Nanobody design against Schistosoma adenosine kinase

The target was adenosine kinase from Schistosoma: MRNLPEGYVFGMGNPLLDILVDADDYMYERYELQKDNAILAEEKHMEIYEEIQKRKDAKYVAGGATLNTVKMIQWILQKPFVCSYVGCIGSDLPGKYIKNDCRGLDVLTDFQITTKPLKTGKVAILISENLRSMVTYLGAACDLSLAHIEQPHVWSLVEKAQVYYIAVSLNCVI

The starting nanobody, numbered sequentially along its chain, was: EVQLVESGGGLVQAGGSLRLSCVASGIDISDDLLAWYRQPPGNERDWVATIFKTFTLYADSVKGRFTVSRDNAKNTLYLQMNSLEPEDTATYYCWDRDNDIWGQGTLVTVSS

All structures here were computed, and every binding outcome is a prediction drawn from a modelled interface rather than a measurement.

In the Phe52→Ala variant, the predicted interaction with the target was weakened. In the starting design, which served as the reference, this CDR2 ring lay against the target's Phe81 and Leu108. The variant had no reliable pose, but a methyl group was probably too small to cover that hydrophobic patch.

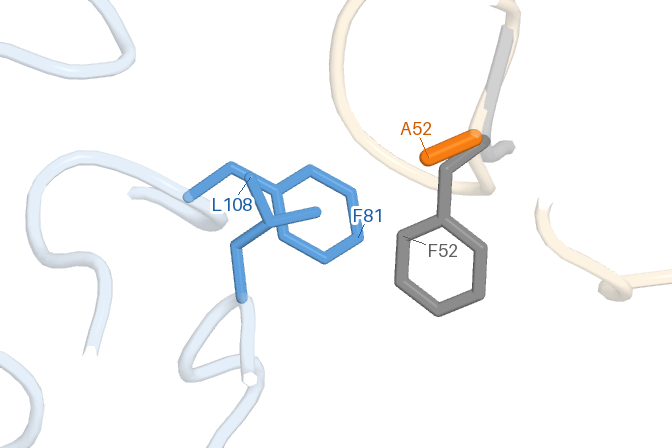
Phe52→Ala laid onto the reference pose near target Phe81 and Leu108, with the old side chain gray, the new one orange and target residues blue. Here and below, any dashes link polar atoms that lie close in one sampled model; some don't hold up in repeat predictions, and the text doesn't count them.

Relative to the reference, Phe55→Tyr weakened the modelled association. Phe55, also in CDR2, nestled among the target's Glu6, Phe81, Leu108, Leu157 and Lys160. Tyrosine adds only a hydroxyl, yet the variant could not be placed with confidence, suggesting that this site has little room or no partner for a polar tip.

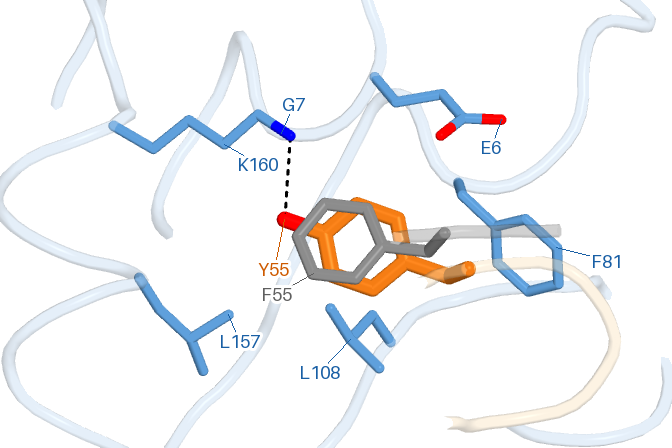
Phe55→Tyr with target Glu6, Gly7, Phe81, Leu108, Leu157 and Lys160.

With Asp31→Gln and Thr54→Lys together, the binder's predicted hold was weaker. Asp31 in CDR1 had formed a salt bridge with target Arg103, and Thr54 in CDR2 a hydrogen bond with target Glu6. The pose became uncertain, and either the lost charge or the longer side chain at 54 could have been responsible.

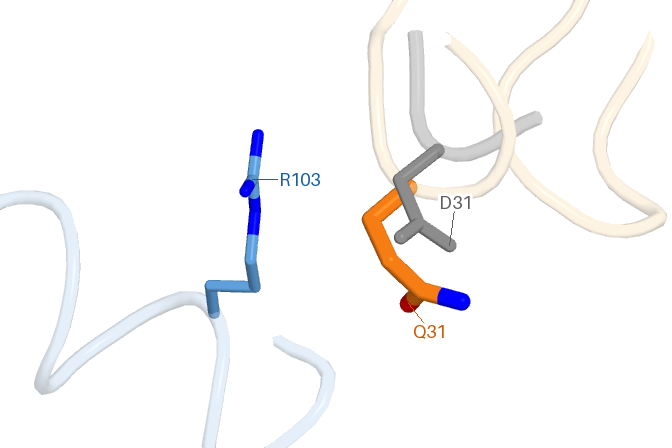
Asp31→Gln with target Arg103.

The Thr50→Gly variant's expected affinity was lower than that of the reference. Thr50 only grazed the target's His153, so its contacts did not explain the result or the lack of a dependable pose. Glycine may have loosened the strand leading into CDR2.

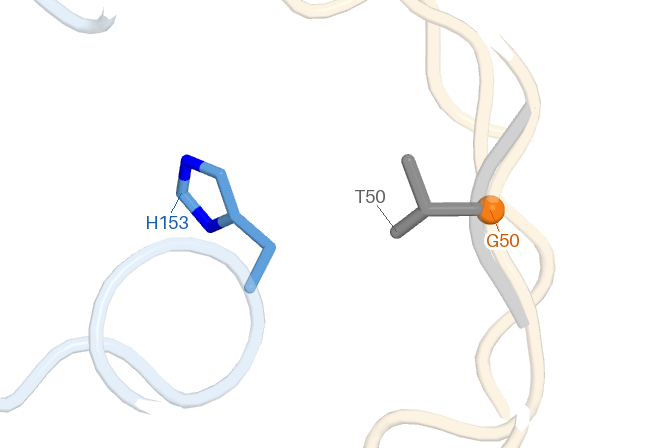
Thr50→Gly laid onto the reference pose near target His153.

The variant combining Trp95→Glu and Arg97→Val in CDR3 was predicted to associate less readily. Trp95 had rested on the target's His153, while Arg97 had hydrogen-bonded to the backbone of target Thr109 and formed a salt bridge with Asp110. No convincing pose emerged. Valine can supply neither polar interaction, although its effect could not be separated from that of the glutamate.

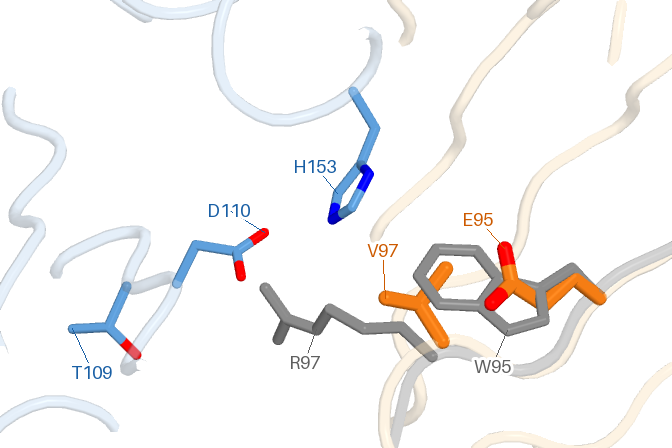
Trp95→Glu and Arg97→Val laid onto the reference pose near target Thr109, Asp110 and His153.

The pairing of Phe52→Trp with Lys53→Arg was classed as strongly affinity-enhancing in the model. Trp52 kept the contacts with target Phe81 and Leu108 and extended to Arg103, Asp106 and Val107. Arg53 retained lysine's packing on Phe81 and salt bridge to Asp106, and it gained a hydrogen bond to the Arg103 backbone while the like-charge approach to that residue disappeared. The binder's Asp98 also picked up a salt bridge with target Lys99. A broader ring and a more versatile hydrogen-bond donor plausibly suited this partly hydrophobic, partly polar surface, though neither was tested alone. This variant became the reference.

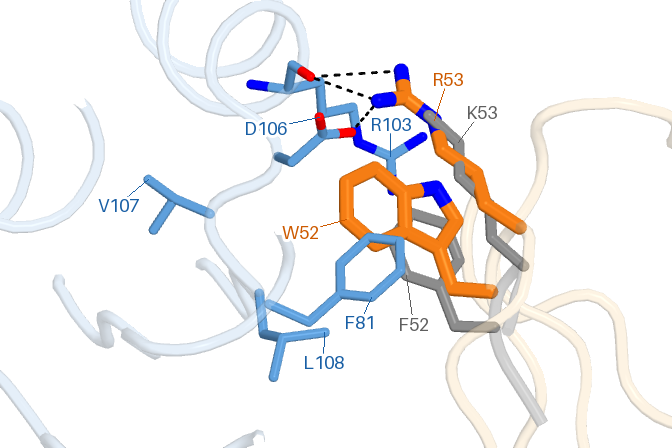
Phe52→Trp and Lys53→Arg with target Phe81, Arg103, Asp106, Val107 and Leu108.

In the Leu57→Glu variant, the computed interaction was greatly weakened. Leu57 in CDR2 had leaned on the target's Ser156 and Lys160. Despite the nearby lysine, glutamate yielded no trustworthy pose, which suggested that this helix favors a nonpolar contact here over a possible ion pair.

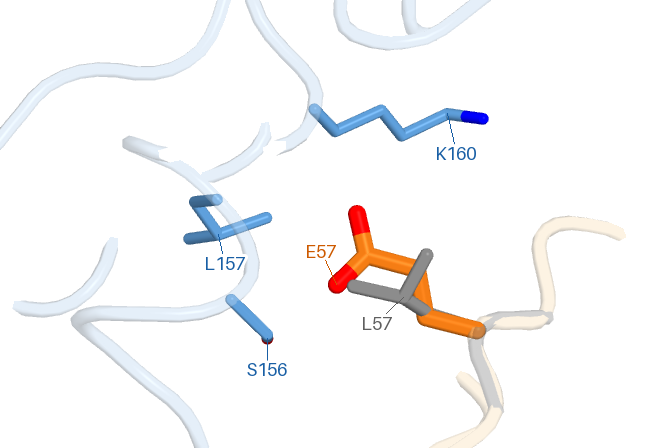
Leu57→Glu laid onto the reference pose near target Ser156, Leu157 and Lys160.

Compared with the reference, Leu33→Trp strengthened the predicted association. Leu33 in CDR1 had only brushed the target's Arg103 and Thr109, whereas the larger indole reached Leu108, probably extending the hydrophobic cover. The gain came even though the binder's Trp52 lost contact with Val107 and its Arg53 moved close to the like charge of Arg103. The replacement was carried into the new reference.

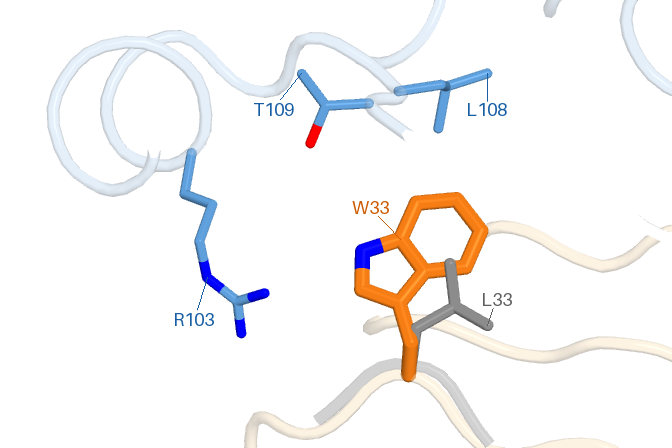
Leu33→Trp with target Arg103, Leu108 and Thr109.

With Asp98→Ser, the binder's modelled hold was much weaker. Asp98 in CDR3 had formed salt bridges with the target's Lys99 and Arg103. A short, neutral serine offers neither charge pairing nor much packing surface, which may be why no credible pose was found.

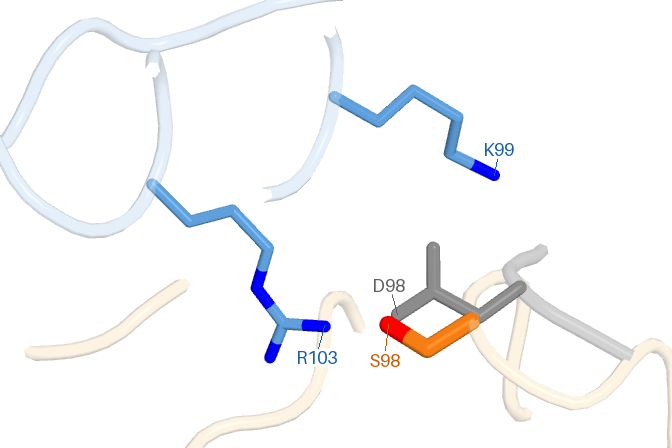
Asp98→Ser with target Lys99 and Arg103.

The expected affinity of the variant carrying Arg53→Ile and Phe55→Tyr was far lower, and its pose was unresolved. Isoleucine could not reproduce arginine's bonds to target Asp106 and the Arg103 backbone. Tyr55 had already been unfavorable by itself, however, so the cost of the isoleucine remained unknown.

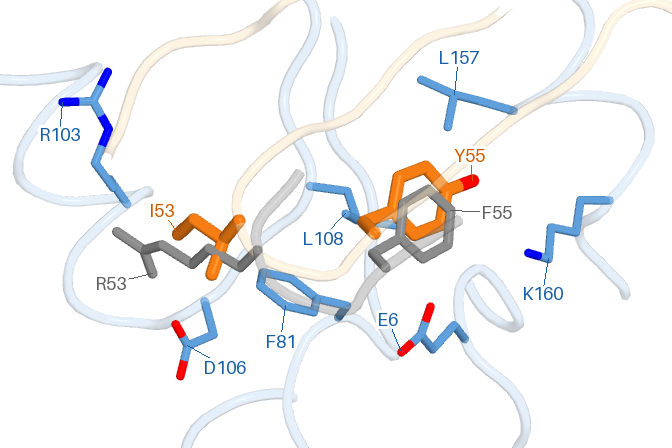
Arg53→Ile and Phe55→Tyr with target Glu6, Phe81, Arg103, Asp106, Leu108, Leu157 and Lys160.

The variant with Trp52→Arg and Asp98→Trp was predicted to associate less readily than the reference. Arg52 still touched target Phe81 and formed a salt bridge with Asp106, but it left Leu108 and brought positive charge near Arg103. It also took over the hydrogen bond to the Arg103 backbone from the binder's Arg53. Trp98 exchanged salt bridges for packing on target Lys99, Asn100 and Arg103. Elsewhere, the binder's Asp32 paired with Arg103, its Trp95 left His153 and its Asp60 approached the like-charged Glu159. The new contacts apparently did not repay the losses, and neither replacement could be singled out.

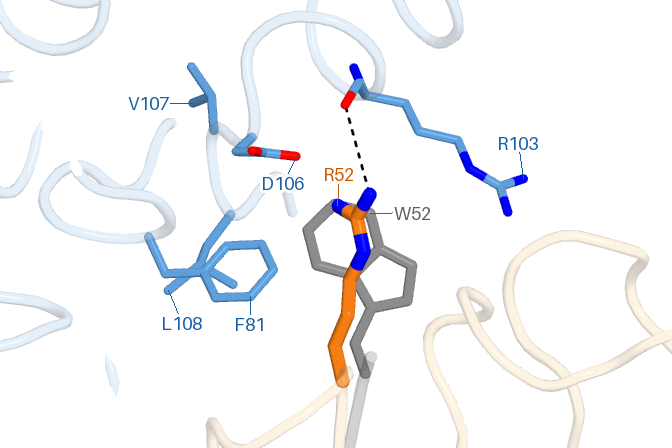
Trp52→Arg with target Phe81, Arg103, Asp106, Val107 and Leu108.

Asp32→Tyr was classed as strongly affinity-reducing in the model. Asp32 in CDR1 had only skimmed the target's Arg103, and tyrosine made no lasting contact. The binder's Arg53 lost its bond to the Arg103 backbone, and its Arg97 no longer packed against Asp110. The aspartate may therefore have acted indirectly, by shaping the loop or offsetting nearby positive charges.

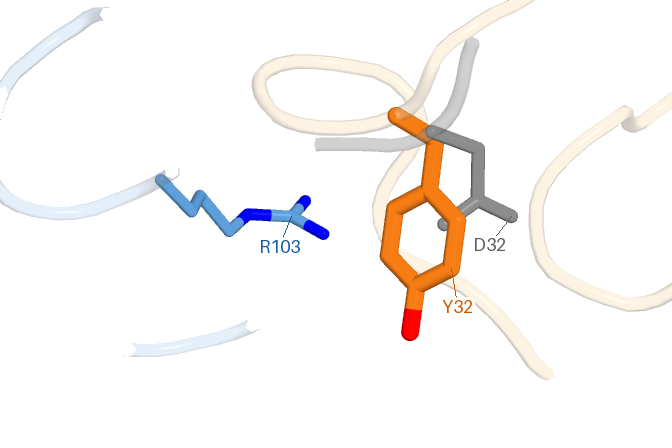
Asp32→Tyr with target Arg103.

In the Asp31→Gly variant, the predicted interaction was weakened. Asp31 had held target Arg103 through both a salt bridge and a backbone hydrogen bond, whereas glycine scarcely reached it. This single replacement supported the value of an acid here, even though the binder's Arg53 was relieved of its like-charge approach to Arg103.

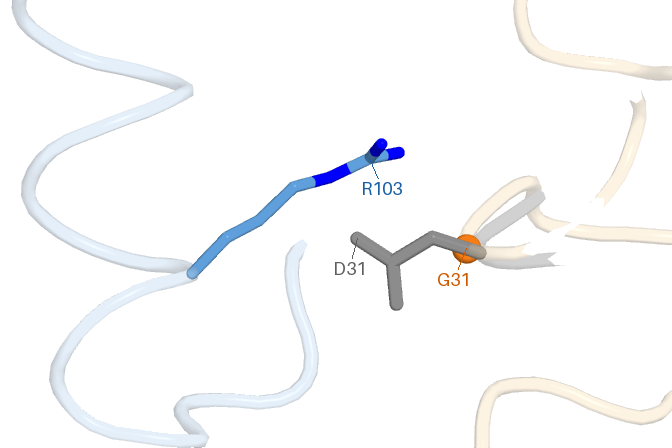
Asp31→Gly with target Arg103.

Relative to the reference, Asp31→Asn with Phe55→Ser greatly weakened the computed association. Asparagine removed the charge facing target Arg103, and serine removed the ring seated among Phe81, Leu108 and Leu157. With no reliable pose, both losses were plausible causes, and their shares could not be told apart.

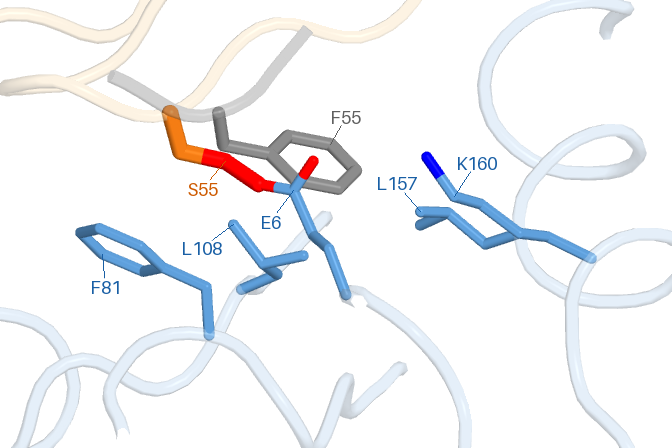
Phe55→Ser with target Glu6, Phe81, Leu108, Leu157 and Lys160.

With Trp95→His, the binder's predicted hold was stronger. Trp95 had packed against target His153, but histidine made no persistent contact. The binder's Tyr37 also lost its hydrogen bond to His153, its Leu57 left Lys160, and its Asp60 drew near the like charge of Glu159. Its Arg97 did move away from the positive Arg103, but the contacts did not clearly explain the gain. This variant became the reference.

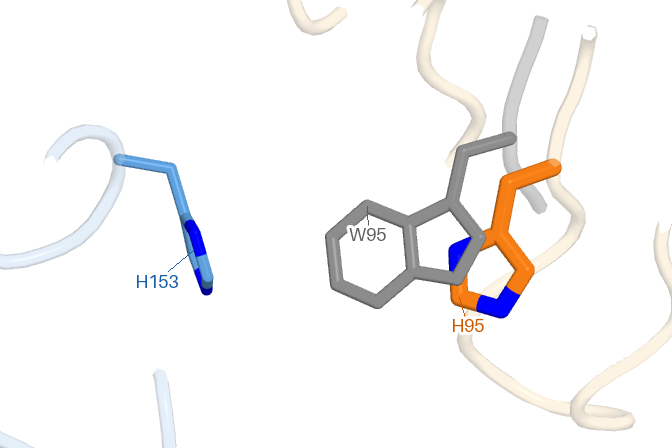
Trp95→His with target His153.

That design was the best overall, with a confidently modelled interface and much stronger predicted binding than the starting nanobody. It carried Leu33→Trp, Phe52→Trp, Lys53→Arg and Trp95→His: EVQLVESGGGLVQAGGSLRLSCVASGIDISDDWLAWYRQPPGNERDWVATIWRTFTLYADSVKGRFTVSRDNAKNTLYLQMNSLEPEDTATYYCHDRDNDIWGQGTLVTVSS

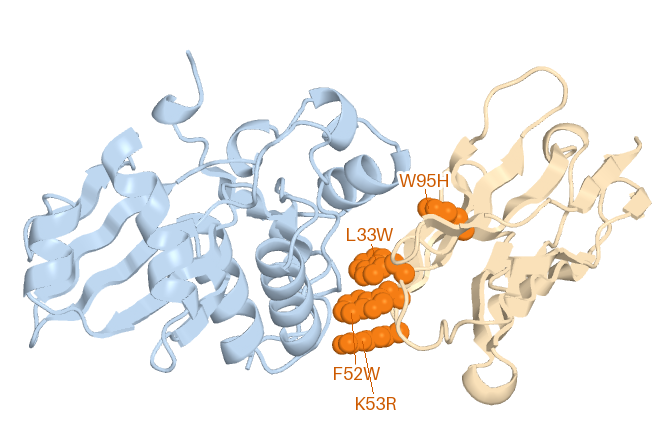
The whole final complex, with the target pale blue, the binder pale orange and side chains that differ from the start shown as orange spheres.

The predictions favor aromatic cover of the target's Phe81 and Leu108 patch, supplied by Trp33, Trp52 and Phe55 of the binder. Along the target helix from Pro152 to Lys160, they favor a nonpolar Leu57, accompanied by the framework's Trp47, which was never varied. Around this core they favor complementary charges, with the binder's Asp31 and Asp98 facing target Arg103, Arg53 facing Asp106, and Arg97 facing Asp110 and the Thr109 backbone. The evidence for those binder arginines came only from combined replacements. At binder position 95, histidine was preferred to tryptophan without needing a steady contact.

The predictions argue against shrinking binder residue 52, adding a hydroxyl to Phe55, placing an acid at 57, or removing the acids at 31 and 98. They also caution against treating lightly contacting residues as free to change, since Thr50→Gly and Asp32→Tyr both lowered the expected affinity.